Scientist: The target is the flagellar motor switch protein FliN from a Vulcanimicrobiota bacterium: MISDARTFGGSENVGLLMHVPLHLTVELGSCEMSIAEILKLGTGSIVELERAASHPVDLLANSKPIARGEIVAIEEKFGLRITELLV

The starting minibinder is: MPPIVRMTVKLTVPPFDPDAPVNPARLELTLTTEDGARTEQRYEADVAVDRRGRPVVARIAGGDITLERAPDGRIRIIFN

Modelled complex:
């Protein structure tokens, strides 16, 4: 028997989630900064986030975790490959 | 040593309309100090969606951002 989490694939994963009339939230990553660095953020600033692409990120619907996934490149853009359903 | 803050970045996208050239979104930065105090900073953003449904631009109040993927897989935020 094939696990639904493992066959939940392809670009259709995003399409399936977008059939739900819910707000989707993805944590892109985090980093540590000094307050001085934060106050200097503006045009031309670059902030690099820690480890977002190599760890599962939570996909939230209306603030509730519903899945975990990996941030992947899809045609030079960002996408989410679902690896685990939490609901 | 100067105070250090952890910034966590989230992108919230409502159910988007693939036929619309721009959909609203929100970028949320949560700042947590070493002692656990938390402050949230929110930016209203627009996410442009190409004809294949791929987000291409987000706009932060007072400026746009660009998201890039570094070769090692980490995400960069570029404030334009």
């Amino acid at each position: 028997m094939i696990s639904d989490a493992r066959t939940f694939g392809g670009s259709e994963n995003v399409g399936l989630l977008m059939h739900v009339p819910l707000h989707l939230t993805v944590e892109l990553g985090s980093c540590e900064m000094s307050i001085a660095e934060i106050l200097k953020l503006g045009t031309g600033s670059i902030v690099e986030l820690e480890r977002a692409a190599s760890h599962p990120v939570d996909l939230l619907a209306n603030s509730k975790p519903i899945a975990r996934g990996e941030i992947v490149a899809i045609e030079e853009k960002f996408g989410l490959r679902i690896t685990e359903l939490l609901v | 040593m100067p105070p250090i803050v952890r910034m966590t970045v989230k992108l919230t996208v409502p159910p988007f309309d693939p036929d619309a050239p721009v959909n609203p979104a929100r970028l949320e930065l949560t700042l947590t100090t070493e002692d656990g105090a938390r402050t949230e900073q929110r930016y209203e953003a627009d996410v442009a969606v190409d004809r294949r449904g791929r987000p291409v631009v987000a706009r932060i109040a007072g400026g746009d951002i660009t998201l890039e993927r570094a070769p090692d897989g980490r995400i960069r935020i570029i404030f334009n």

All structures and effects on binding here are computed, judged from a model's prediction of the interface rather than measured.

What does the binder edit R6→Y do to binding?

Colleague: It is predicted to impair it. R6 forms salt bridges with the target's E32 and E50 and a hydrogen bond with its S30. The variant has no reliable pose, plausibly because tyrosine brings no positive charge to this acidic patch.

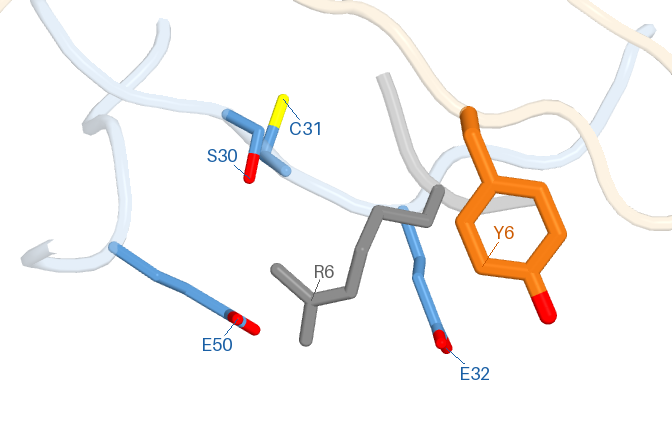
R6→Y near target S30, E32 and E50, with the old side chain gray, the new one orange and target residues blue. In every panel, a dashed line is a polar contact in that particular model; the text counts only contacts that most of the models share.

Scientist: Could V9→T/P15→L weaken the interaction?

Colleague: Yes, it likely does, and the model cannot place the binder with confidence. V9 pairs its backbone with target L28 and G29 and rests against L49, where threonine's hydroxyl may be unwelcome. P15 only grazes target L22, but either edit could be responsible.

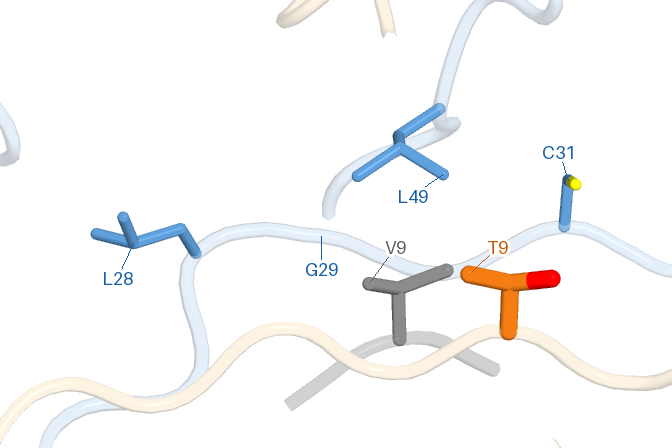
V9→T beside target L28, G29 and L49.

Scientist: Is K10→V/V13→Y/G73→Q a gain or a loss for binding?

Colleague: Seemingly a loss, with no dependable predicted pose. K10 lies against target T25 and E27, V13 makes backbone hydrogen bonds with target L24, and G73 has no lasting contact. Losing the charge near E27 or crowding the strand with tyrosine could each matter.

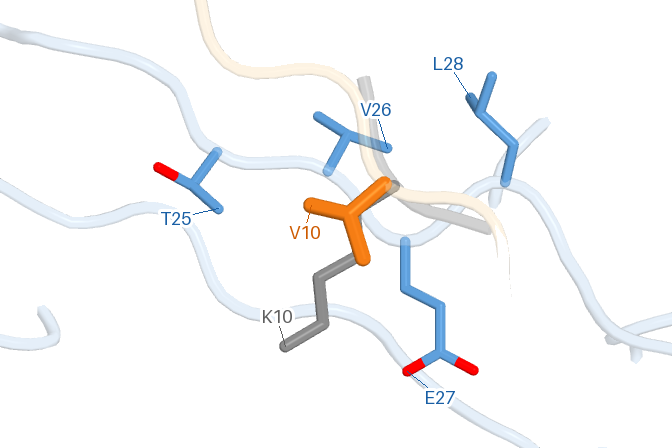
K10→V near target T25 and E27.

Scientist: Does V13→A/L67→F/F79→R gain or lose affinity against the baseline?

Colleague: It is predicted to lose affinity, and its placement is uncertain. Besides trimming V13, it enlarges L67, which touches target F78, and replaces F79, which nestles against target L41, S45 and V47. Arginine seems ill suited to that largely greasy site, though nothing isolates its effect.

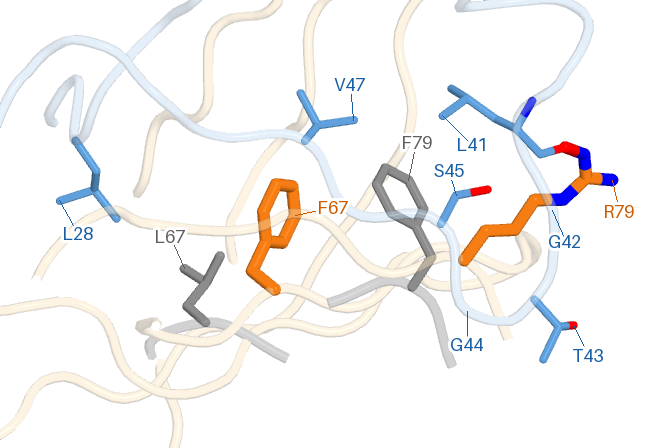
F79→R and L67→F, with target L28, L41, S45 and V47.

Scientist: Should K10→A/L11→E/F16→L bind worse than the baseline?

Colleague: Yes, worse, according to the model, which finds no convincing arrangement. L11 pairs with the backbone of target V26 and leans on L28, so glutamate may put a charge in nonpolar surroundings. The variant also gives up the K10 side chain beside target E27, while F16 has no consistent contact.

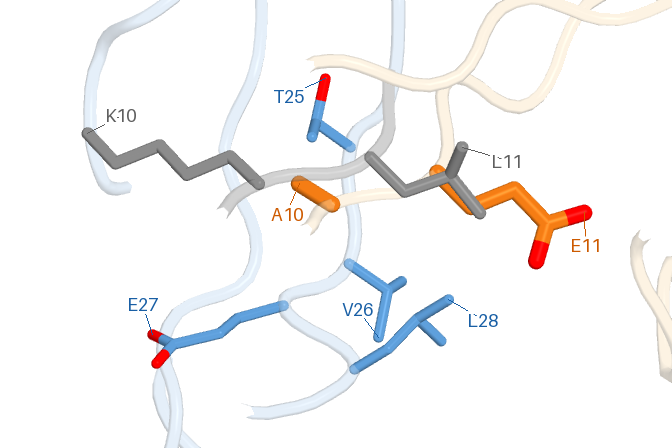
L11→E and K10→A along target T25 through L28.

Scientist: How does P3→D/P15→D affect binding?

Colleague: It is predicted to enhance it, so this variant becomes the baseline. D3 keeps the backbone hydrogen bond to target I35 but loses proline's packing, and D15 only brushes target P21 and L22. Binder V9, V13 and F16 gain packing on target L28, L24 and L22, respectively, while T12 loses its hydrogen bond to target T25. Removing prolines may let the strand settle better, since neither aspartate adds a strong contact.

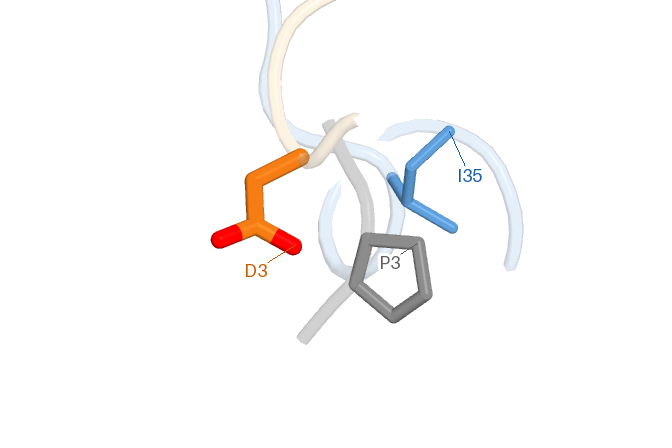
P3→D beside target I35, with the old binder laid onto the new pose.

Scientist: Could T12→E/P14→D/D15→R weaken the interaction?

Colleague: Unlikely; it should stay similar. T12 rests on target H23, whereas E12 hydrogen-bonds to both H23 and T25. Positions 14 and 15 remain at the fringe, and a little packing disappears elsewhere. The added bonds bring no net advantage, and the baseline stays.

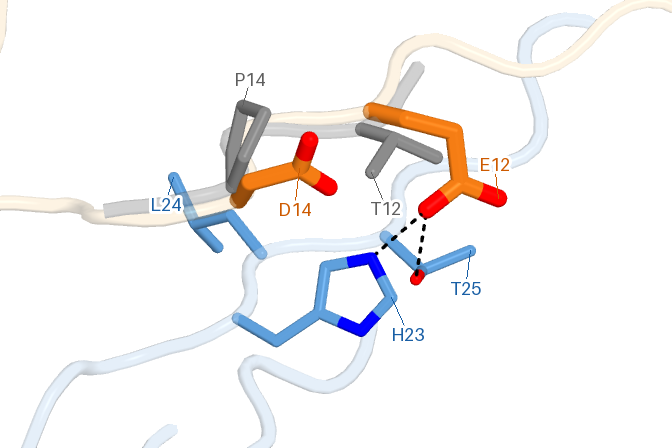
T12→E and P14→D near target H23, L24 and T25.

Scientist: Would you call D50→R/L67→A a gain or a loss?

Colleague: Seemingly neither; the prediction is a wash. Position 50 has no persistent target contact with either charge, and alanine at 67 still reaches target F78. The full bulk of leucine appears dispensable there.

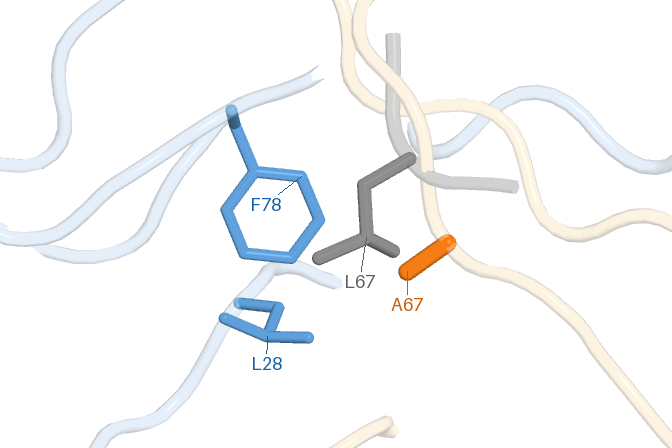
L67→A with target L28 and F78.

Scientist: Does I4→V gain or lose affinity?

Colleague: Neither; predicted affinity is conserved. I4 lies against target E32 and S34, and the shorter valine keeps only E32. Both are branched residues that suit a strand, which may matter more than the extra reach.

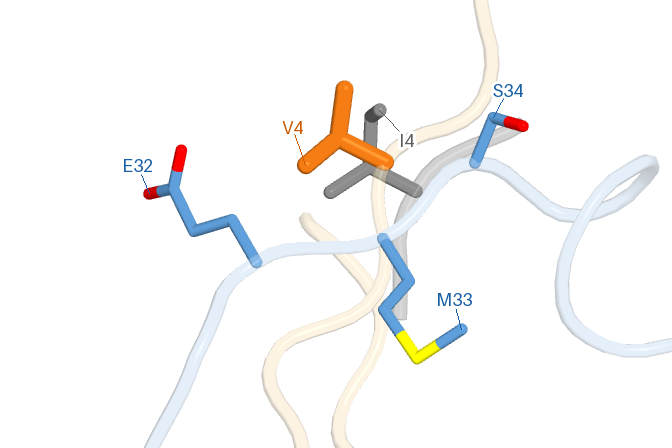
I4→V alongside target E32, M33 and S34.

Scientist: Should D15→P/V56→Y/E68→V bind worse than the baseline?

Colleague: No, it should bind about the same. The restored proline packs against target P21 and L22, Y56 reaches target I74 and K77, which valine does not, and position 68 stays marginal. Binder F16, however, loses its backbone bond and packing with target L22, so gains and losses may cancel.

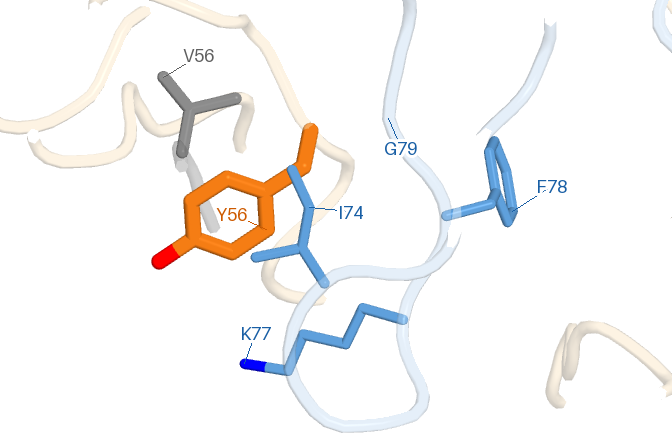
V56→Y near target I74 and K77, with the old binder laid onto the new pose.

Scientist: What does G73→A/I77→K do to binding?

Colleague: It is predicted to impair it severely, leaving no trustworthy pose. I77 pairs its backbone with target V47 and packs against L49, a nonpolar setting where burying lysine would be costly. G73 has no regular target contact, but replacing it could also strain the binder's fold.

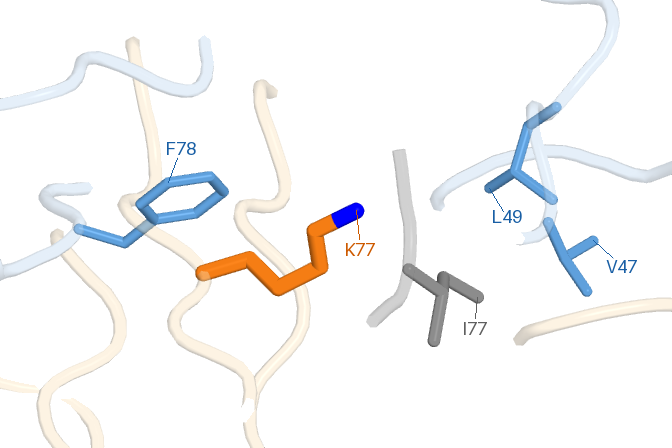
I77→K near target V47, L49 and F78, with the variant laid onto the earlier design's pose.

Scientist: Could R54→Q/A58→V/R76→K weaken the interaction?

Colleague: Unlikely; the modelled binding hardly changes. K76 still lies along target I46 and E48, although arginine's salt bridge to E48 is gone. Position 54 stays clear of the target, and 58 only skims target F78. That salt bridge looks expendable in this combination.

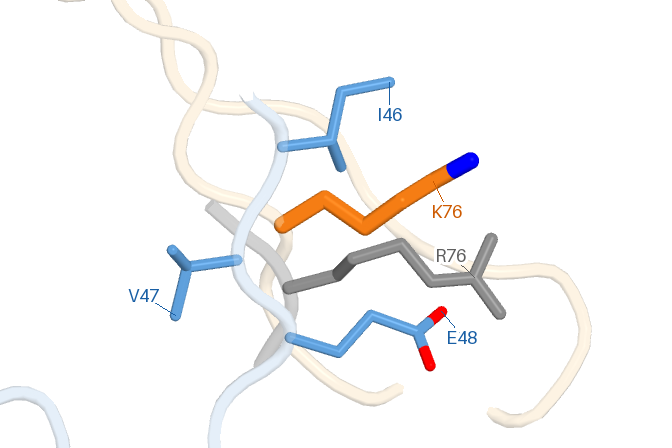
R76→K beside target I46 and E48.

Scientist: Is K10→L/I77→Q a gain or a loss?

Colleague: A large predicted loss, with no well-defined complex. Leucine removes the positive charge by target E27, and glutamine puts a polar group against target L49. Both variants that make position 77 polar fare very badly, suggesting it needs a hydrophobic residue, though each carries another edit.

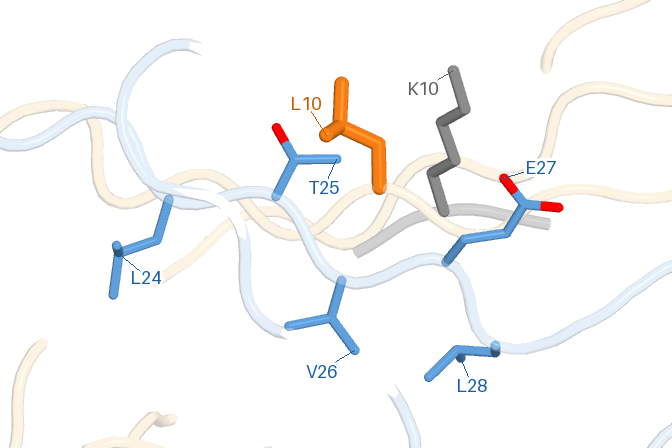
K10→L near target T25 and E27, with the variant laid onto the earlier design's pose.

Scientist: Does D19→A/L31→N/V49→I gain or lose affinity?

Colleague: Neither, by this prediction. L31 packs against target I38, while asparagine only grazes it, and positions 19 and 49 stay off the interface. Binder P55 and V57 gain backbone bonds to target L80 and F78, which may compensate, though the edits do not obviously explain them.

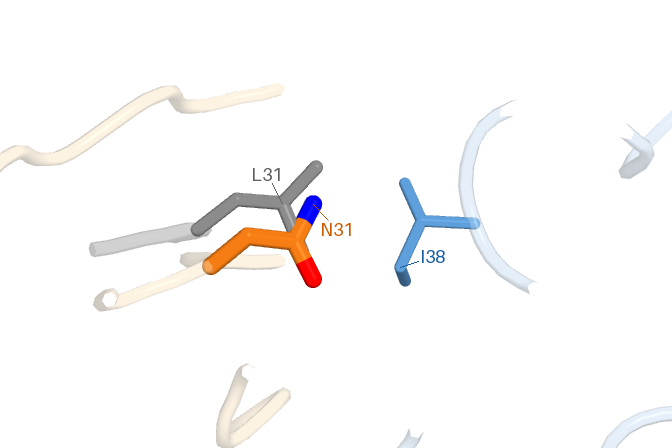
L31→N next to target I38.

Scientist: Should V13→I bind worse than the baseline?

Colleague: No, about the same is expected. Isoleucine keeps valine's backbone pairing and packing with target L24, so either branched hydrophobic residue seems to serve.

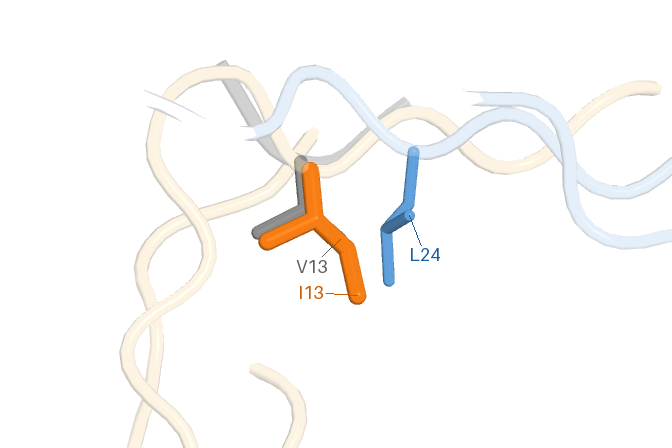
V13→I against target L24.

Scientist: What does N80→D do to binding?

Colleague: It leaves predicted binding unchanged. Both residues hydrogen-bond to target T43 through the backbone, which probably explains why the added charge matters so little.

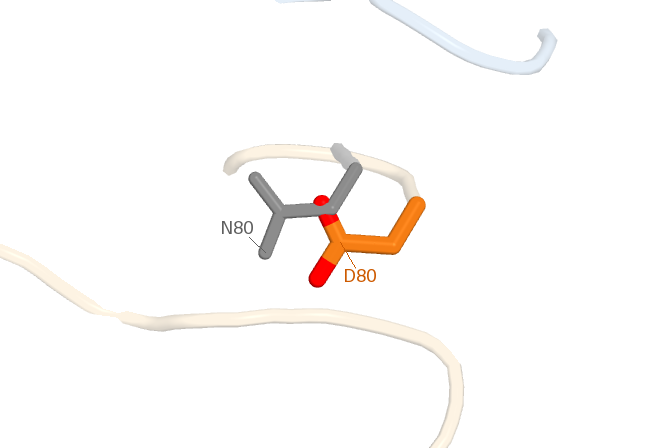
N80→D, with no target residue close enough to be drawn.

Scientist: Could P55→L weaken the interaction?

Colleague: Unlikely; it should strengthen it greatly, and this variant becomes the baseline. P55 has no stable contact, whereas leucine packs against target L59 and L80 and pairs with the L80 backbone. Neighboring binder residues R54 and V56 also settle onto target R81 and I74. Leucine offers a backbone NH that proline lacks, but the L80 bond also appears in some variants that keep proline and do no better. The new hydrophobic packing is therefore the likelier reason.

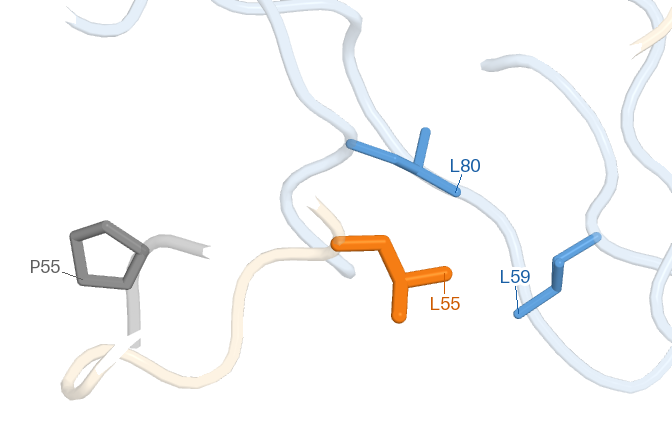
P55→L by target L59 and L80, with the old binder laid onto the new pose.

Scientist: Is K10→R/R26→K/A70→R a gain or a loss?

Colleague: Seemingly a gain in predicted binding, so these edits are kept. K10 simply rests on target E27, while R10 forms a salt bridge with it and also touches T25. R70 bridges to target E48, which alanine scarcely reaches, and binder D72 no longer sits near that like charge. K26 loses arginine's faint contact with target H23. Better charge matching is a plausible cause, but no edit can be credited alone.

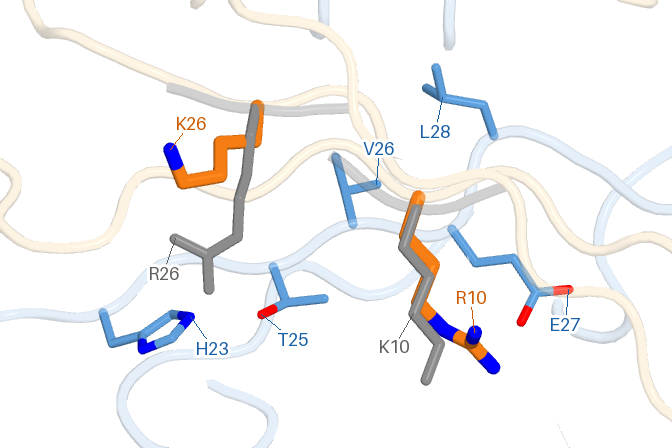
K10→R and R26→K near target H23, T25 and E27.

Scientist: Which design is best overall?

Colleague: The one carrying P3→D/K10→R/P15→D/R26→K/P55→L/A70→R. It has a confidently modelled interface and is predicted to bind far better than the start.

Its sequence is: MPDIVRMTVRLTVPDFDPDAPVNPAKLELTLTTEDGARTEQRYEADVAVDRRGRLVVARIAGGDITLERRPDGRIRIIFN

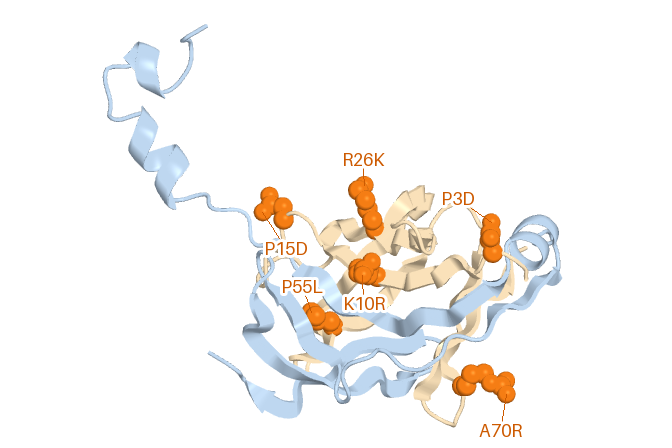
The final complex, with the target pale blue, the binder pale orange and side chains that differ from the start as orange spheres.

Scientist: What does this target want from a binder?

Colleague: The predictions favor backbone pairing along several exposed target strands. Binder residues 3 to 16 follow target I35 back to L22, residues 55 to 58 follow L80 back to K77, and residues 75 to 79 follow L49 back to G44.

Hydrophobic side chains appear to support that pairing: binder V9, L11 and I77 around target L28 and L49, valine or isoleucine at 13 against target L24, and F79 against target L41 and V47. Leucine at 55, meeting target L59 and L80, is the clearest single gain. Positive charges suit the target's acidic residues, with binder R6 facing E32, R10 facing E27, and R70 and R76 facing E48. Binder positions 4, 12, 14, 15, 31 and 80 look more forgiving.

The predictions argue against proline at 55 and tyrosine in place of R6. They also disfavor polar or charged residues at 9, 11, 77 and 79, and uncharged ones at 10, although those lessons rest on variants with several edits at once.